# Side-chain edits at the interface of a minibinder with nitrate reductase

The starting design was a helical minibinder of 73 residues, set with its second and third helices against a nitrate reductase sequence from Pseudomonadota, possibly a single domain of the enzyme.

Starting design: SEEEARRRLMYLEAAQRVVRRRMEEVLERYGPDDEEELEKFSVEILRMYPPRFISVLLLVIMRAREEYRRRHQ

Target: MGSFRRDASHLASMERVKAITRERFELDEDMPLMVTEVACASPGCPPLETVVVFWTTPDTRHQFKVFKPLDQVDEDDVPFRWMKPALVVPEGYGCDCC

This is the structural model for those sequences.
Amino acid sequence: MGSFRRDASHLASMERVKAITRERFELDEDMPLMVTEVACASPGCPPLETVVVFWTTPDTRHQFKVFKPLDQVDEDDVPFRWMKPALVVPEGYGCDCC
Amino acid sequence: SEEEARRRLMYLEAAQRVVRRRMEEVLERYGPDDEEELEKFSVEILRMYPPRFISVLLLVIMRAREEYRRRHQ
Repeated sequence: MGSFRRDASHLASMERVKAITRERFELDEDMPLMVTEVACASPGCPPLETVVVFWTTPDTRHQFKVFKPLDQVDEDDVPFRWMKPALVVPEGYGCDCC
Repeated sequence: SEEEARRRLMYLEAAQRVVRRRMEEVLERYGPDDEEELEKFSVEILRMYPPRFISVLLLVIMRAREEYRRRHQ
């Protein structure tokens, strides 16, 4: 069993960021949405970053990164609604650090 | 390699400056609430750069808009 506080807090933060993202980009509950926290060692990057990925069609992947740990992400960190088309990434794109 | 990573960082920093300048021009011309023009700009400018830069460049756009709104309230 991992750290109880970290696991529970992490899951609550994931659900919060998912909810913000669904509301911002008008995503139905059945649209795929993933939120993950990744470590980054690159110069100029914070050590933990939050990556959000969602699909509006099976072939349309949107992605954005918040340069904060998951539990520090707030509504003002999420891209504006009108940025949604700019979040589209190519098929097979991975997420690189900064 | 470390040299490759450093070159990418320098390129990203230059891209941030370009995107910031261009976004400020868009904000002066259209204002911070013309979502159609802001969306168009975001899509067009970000397609000029590798996908790995999108998140950093989006942050530049968001910060520029926020700063503009604070100055003009």

Binder helix 2 laid E35, L38, E39 and V43 along a helical patch formed by target W82, P85 and A86. Helix 3 ran from target P90 and Y93, past K65 and F67, to the hydrophobic group of P79, F80, M83 and L87. Residues below belong to the binder unless assigned to the target. All structures and outcomes were computed rather than measured, and real binding may differ.

## 1. S42→Y and V56→W

Once S42→Y and V56→W were introduced, the design became a far weaker binder in prediction. S42, on helix 2, had grazed target W82, M83 and A86, while V56, on helix 3, had rested on target F67. The variant could not be placed reliably, perhaps because one or both rings crowded the interface.

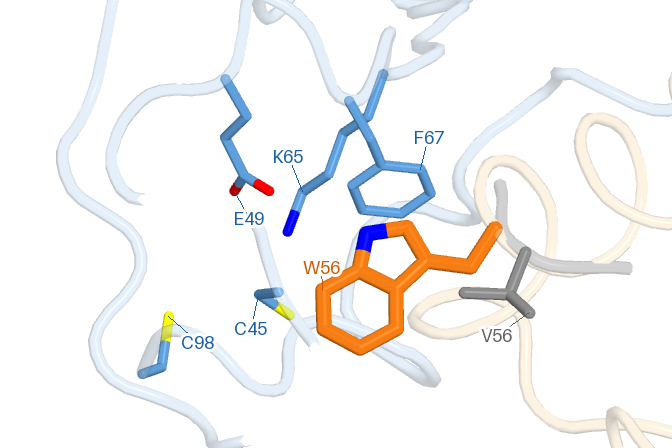
V56→W near target K65, F67 and C98, with the old side chain gray, the new one orange and target residues blue. Only one of the repeated predictions is pictured each time, with dashes for its possible hydrogen bonds; the description keeps to bonds found in a majority of the models.

## 2. P51→L, S55→F and I61→F

With P51→L, S55→F and I61→F in place, the binder was predicted to fall far short of the working design, still the starting sequence. On helix 3, P51 had met target P90 and Y93, S55 had hydrogen-bonded to the target K65 backbone, and I61 had touched target W82 and M83. Phenylalanine cannot supply serine's bond, but no dependable complex emerged to separate the effects.

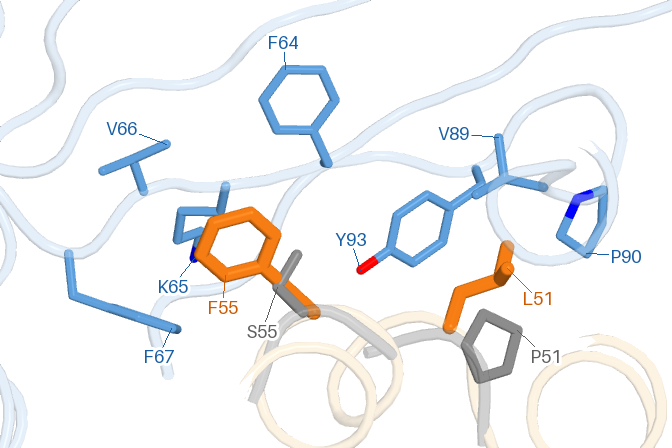
P51→L and S55→F, overlaid on the earlier pose, with target K65, F67, P90 and Y93.

## 3. L38→A and P51→I

Predicted binding, given L38→A and P51→I, dropped steeply. L38, on helix 2, had leaned on target W82, and P51 on target P90 and Y93. The new arrangement was uncertain, though alanine plausibly left the tryptophan less covered.

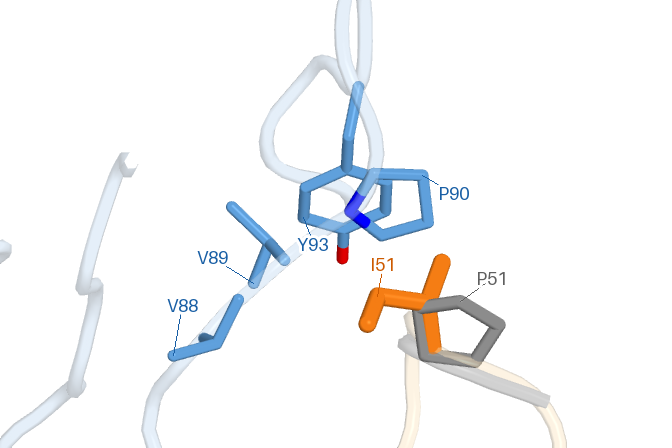
P51→I, overlaid on the earlier pose, with target P90 and Y93.

## 4. E35→H and R47→P

Once E35→H and R47→P entered helix 2, the modelled binder became neither tighter nor weaker, and neither edit was kept. Histidine retained the contact with target W82, while proline gave up arginine's light touch on target P85 and V88. The P51 backbone gained a hydrogen bond to target Y93 as S55 lost its bond to target K65, changes that may have cancelled.

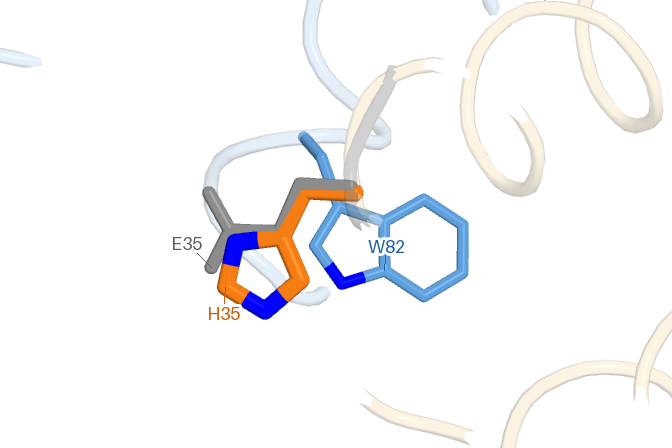
E35→H beside target W82.

## 5. E35→W and R47→Y

With E35→W and R47→Y in place, the binder was expected to underperform the working design badly. W35 still lay against target W82, and Y47 found no lasting partner. L46 settled onto target A86 while P51 left target P90. These modest shifts did not explain so large a loss.

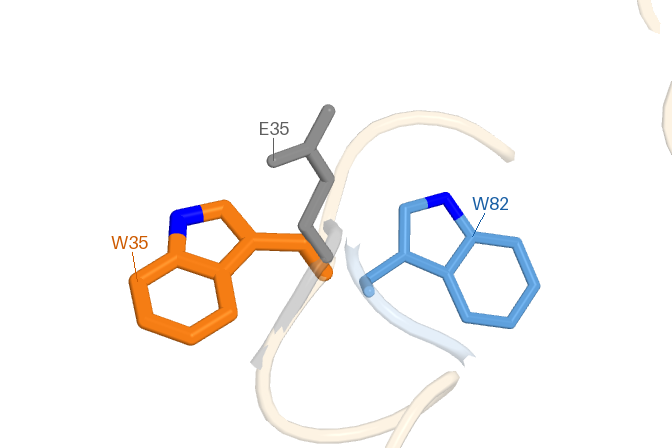
E35→W beside target W82.

## 6. S42→N and S55→H

Computed binding, given S42→N and S55→H, fell sharply, leaving no trustworthy pose. Both replacements were polar but larger than serine, so either the fit beside target W82 and M83 or the bond to the target K65 backbone may have suffered.

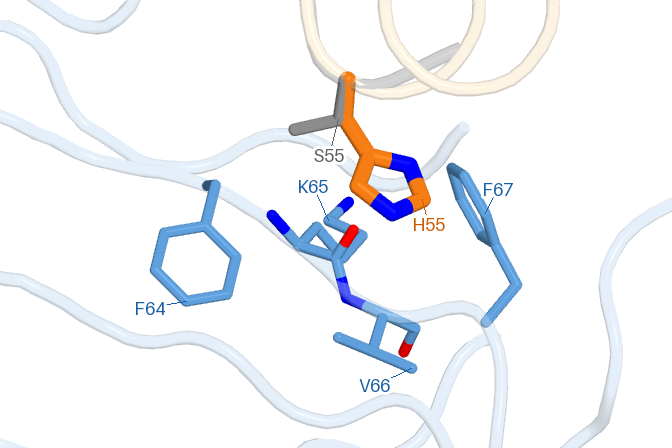
S55→H, overlaid on the earlier pose, with target K65 and F67.

## 7. R47→D and P51→K

Once R47→D and P51→K were made, predicted binding was about unchanged, and the working design stood. D47 made no stable contact. K51 lost proline's contact with target P90 but stayed against target Y93, bonding to it through its own backbone, and also hydrogen-bonded to the target V88 backbone. These polar links may have compensated; proline was evidently not essential.

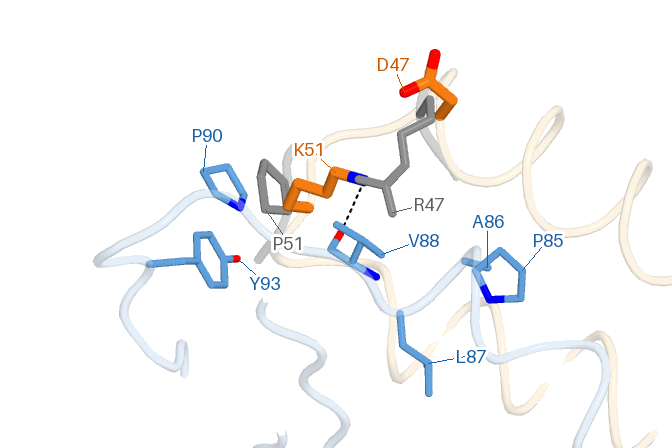
P51→K and R47→D with target P85, V88, P90 and Y93.

## 8. S42→M, I54→V and S55→E

With S42→M, I54→V and S55→E in place, the binder trailed the working design by a wide predicted margin and had no well-defined position. I54, on helix 3, had only skimmed target A86, V88 and V89. Another failure involving a larger residue at 42 suggested limited room there, although glutamate might also have disrupted the bond to target K65.

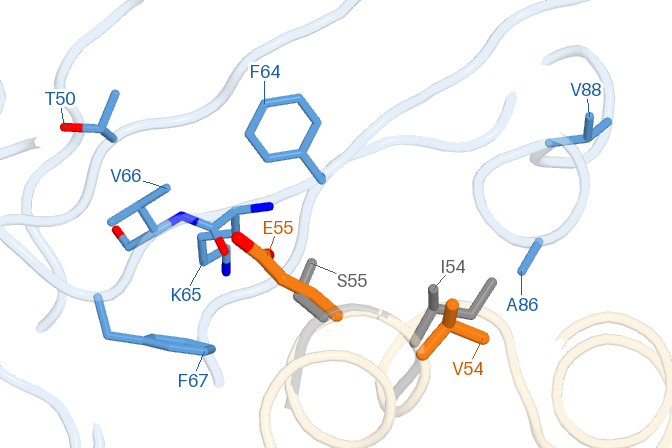
S55→E and I54→V, overlaid on the earlier pose, with target K65, F67, A86 and V88.

## 9. L12→R, R52→W and S55→W

Modelled binding, given L12→R, R52→W and S55→W, stayed level, and the edits were set aside. Position 12, on helix 1, remained outside the interface. R52, on helix 3, had brushed target Y93 and D96, whereas W52 brushed only the tyrosine, and P51 lost target P90. W55 gave up serine's hydrogen bond but spread across target Q63, F64, K65, F67 and Y93, so broad packing may have replaced a polar link.

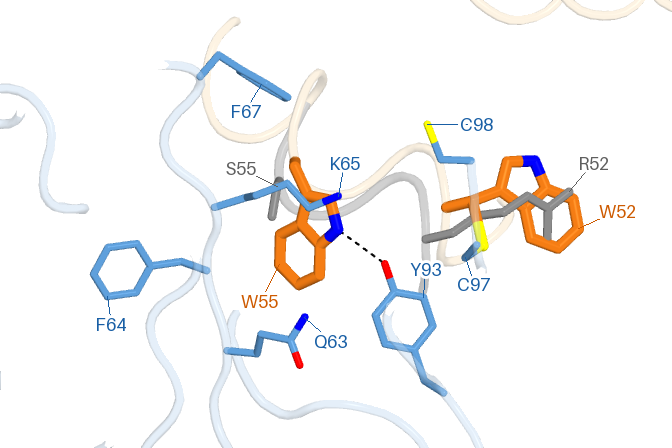
S55→W and R52→W with target Q63, F64, K65, F67 and Y93.

## 10. S42→V and L58→F

Once S42→V and L58→F were introduced, the binder became much weaker in prediction, its placement unresolved. L58, midway along helix 3, had nestled against target M83 and L87. A rigid ring may have fitted there poorly, or branched valine may have crowded the nearby target W82.

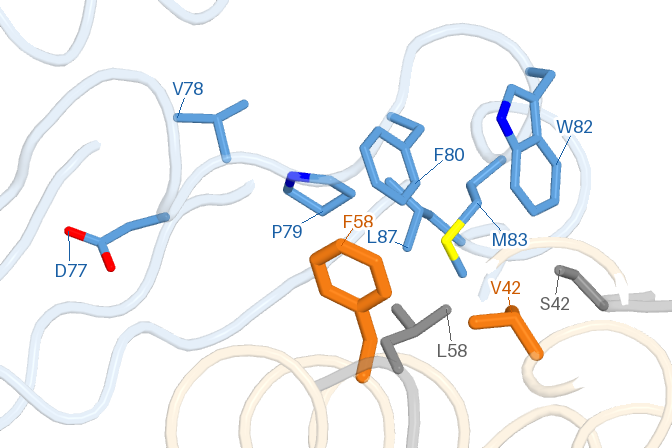
L58→F and S42→V with target W82, M83 and L87.

## 11. P51→M, L58→A and M62→R

With P51→M, L58→A and M62→R in place, the binder was predicted to lag far behind the working design, and no credible complex formed. M62, on helix 3, had covered target P79, F80 and M83. Bringing a charge to that nonpolar patch while shortening L58 probably cost hydrophobic packing, though the edit beside target Y93 could have contributed.

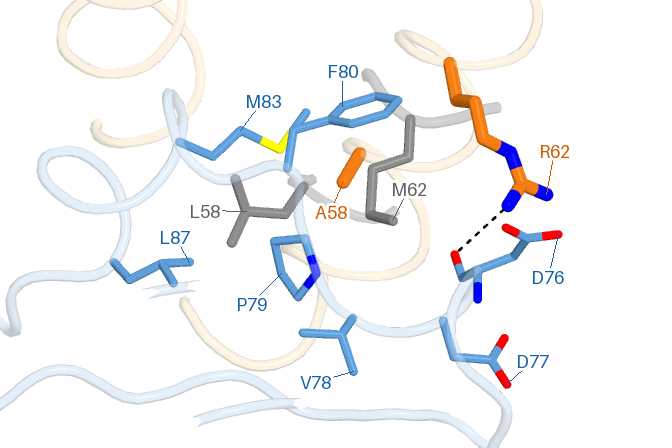
M62→R and L58→A with target P79, F80, M83 and L87.

## 12. R47→K and L58→P

Expected binding, given R47→K and L58→P, dropped heavily, and the pose became indeterminate. Lysine preserved the charge near target P85 and V88. Proline was the likelier cause, since it removed leucine from target M83 and L87 and tends to break helices.

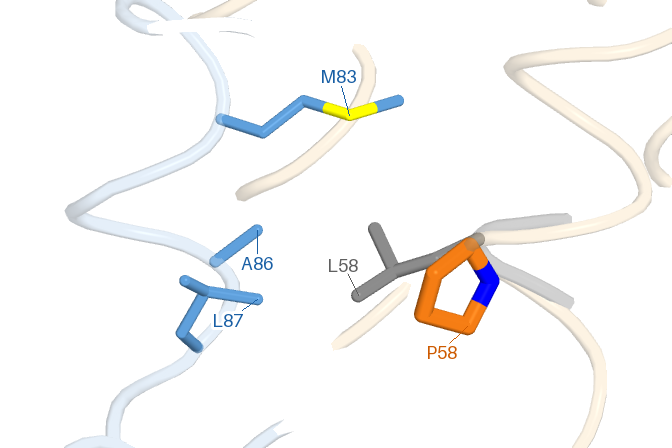
L58→P, overlaid on the earlier pose, with target M83, A86 and L87.

## 13. E39→Y, V43→W and V56→M

Once E39→Y, V43→W and V56→M were made, the modelled binder became far weaker. E39 had lain against target W82 and P85, V43 against target P85 and A86, and V56 against target F67. Larger side chains may have held the helices off these surfaces, but the new geometry was too uncertain to tell.

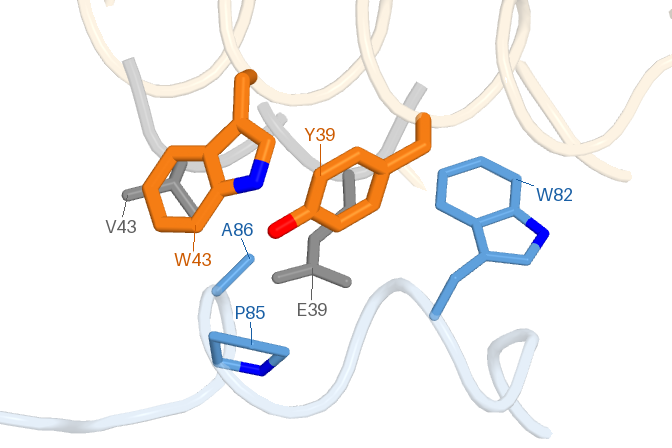
V43→W and E39→Y with target W82, P85 and A86.

## 14. E39→W, S55→E and V56→F

With E39→W, S55→E and V56→F in place, the binder greatly underperformed the working design in prediction and could not be positioned with confidence. Contacts with target W82, P85, K65 and F67 were all at stake, so the loss could not be assigned to one edit.

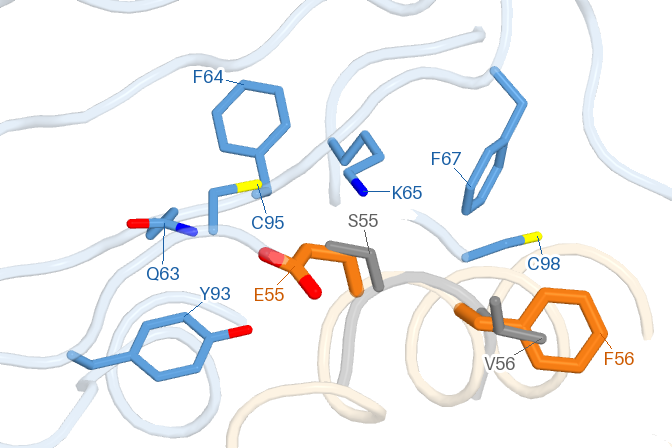
S55→E and V56→F, overlaid on the earlier pose, with target K65, F67 and C98.

## 15. S55→D and E66→T

Predicted binding, given S55→D and E66→T, rose, and both edits entered the working design. Aspartate, short and polar like serine, kept the bond to the target K65 backbone and the contacts with target K65 and F67. Further along helix 3, T66 grazed target F80, where glutamate had made no lasting contact. Either edit could have supplied the gain.

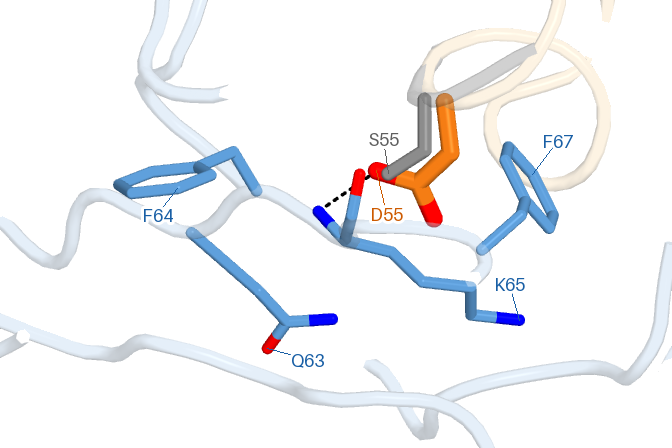
S55→D with target Q63, F64, K65 and F67.

## 16. L38→F and P51→A

Once L38→F and P51→A were added, computed binding became far weaker, with no settled pose. In the working design, L38 lay on target W82, and P51 held target Y93 through packing and a backbone hydrogen bond. Both smaller and larger residues at 38 had now fared poorly, suggesting a close fit, though always alongside an edit at 51.

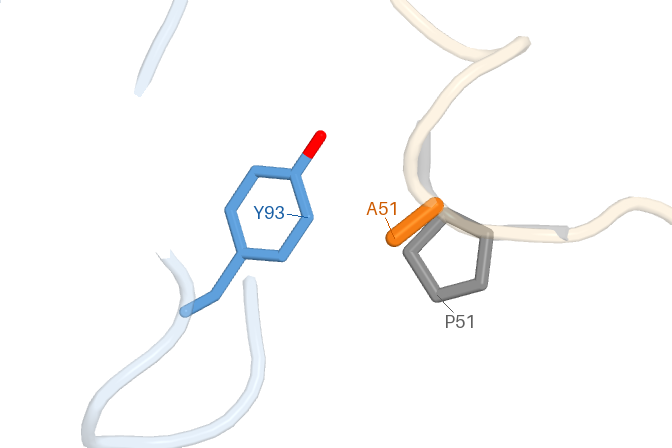
P51→A, overlaid on the earlier pose, with target Y93.

## 17. D55→S and R65→V

With D55→S and R65→V in place, the binder was predicted to match the working design, which was retained. Serine touched target F67 but lost target K65, and I61 left target W82. On helix 3, V65 met target F80 and W82 as arginine had, suggesting that this contact relied more on hydrocarbon than on charge.

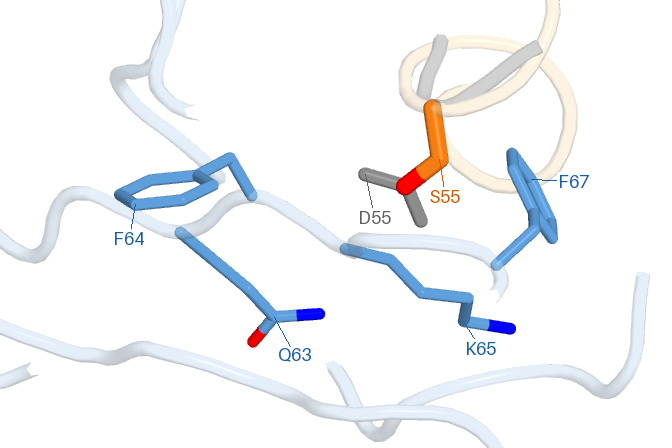
D55→S with target K65 and F67.

## 18. D55→S and V56→H

Modelled binding, given D55→S and V56→H, rose, and both edits were carried forward. Serine here preserved the bond to the target K65 backbone. Histidine kept valine's contact with target F67 and also reached target C98, while the R52 backbone gained a hydrogen bond to target Y93. The ring's added reach was a plausible cause, although it was never tested alone.

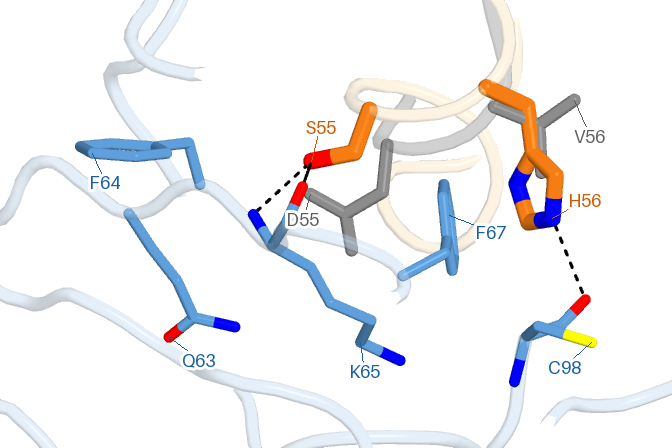
D55→S and V56→H with target K65, F67 and C98.

## 19. L46→A, I54→T and T66→E

Once L46→A, I54→T and T66→E were introduced, the binder became tighter in prediction and replaced the working design. On helix 2, A46 sat against target A86, which leucine had merely brushed, and L58 also reached that residue. T54 kept only a faint contact with target A86, E66 withdrew from target F80, and I61 left target W82. Smaller side chains at 46 and 54 may have let the helices settle closer.

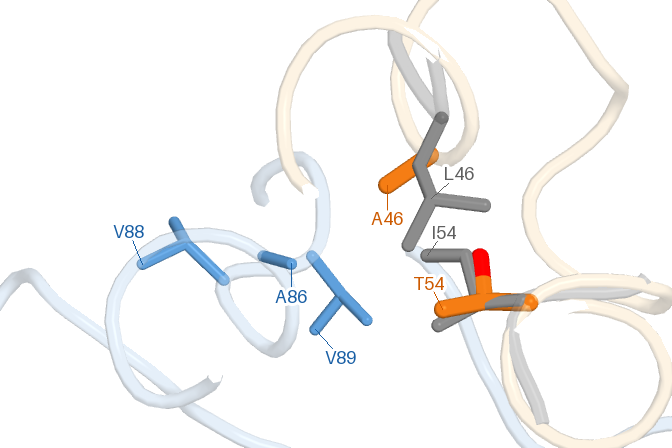
I54→T and L46→A with target A86, V88 and V89.

## The resulting design and the target's preferences

The best design came from step 19 and was predicted to bind far better than the start, with a confidently modelled interface. Its net edits were L46→A, I54→T and V56→H.

Final design: SEEEARRRLMYLEAAQRVVRRRMEEVLERYGPDDEEELEKFSVEIARMYPPRFTSHLLLVIMRAREEYRRRHQ

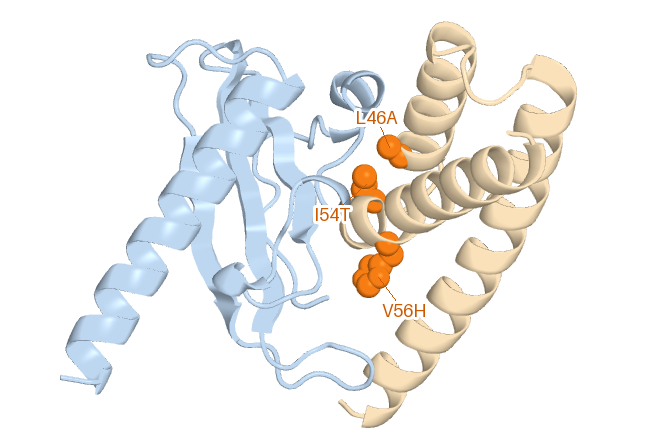
The final complex, with the target pale blue, the binder pale orange and side chains differing from the start as orange spheres.

The predictions favored a hydrophobic center of medium-sized side chains: L38 on target W82, L58 and I61 on target M83, and M62 across target P79, F80 and M83. E35, E39 and R65 flanked target W82, with valine tolerated at 65. Near target P85 and A86, compact residues were preferred, namely S42, V43, A46 and T54.

Around that center, the favored design bonded to exposed target backbone, through S55 to target K65, R52 to target C97, and R47 to target P85 and V88. Position 55 did best when short and polar, although tryptophan was tolerated. Histidine at 56 bridged target F67 and C98, proline or lysine at 51 suited target Y93, and A5 on helix 1 touched target P43.

The predictions disfavored variants that enlarged S42, replaced L38 or L58, put a charge at 62, or placed large nonpolar or aromatic residues at 39 or 43, as well as those with tryptophan, phenylalanine or methionine at 56. Because every step combined edits, these preferences for single positions remain inferences.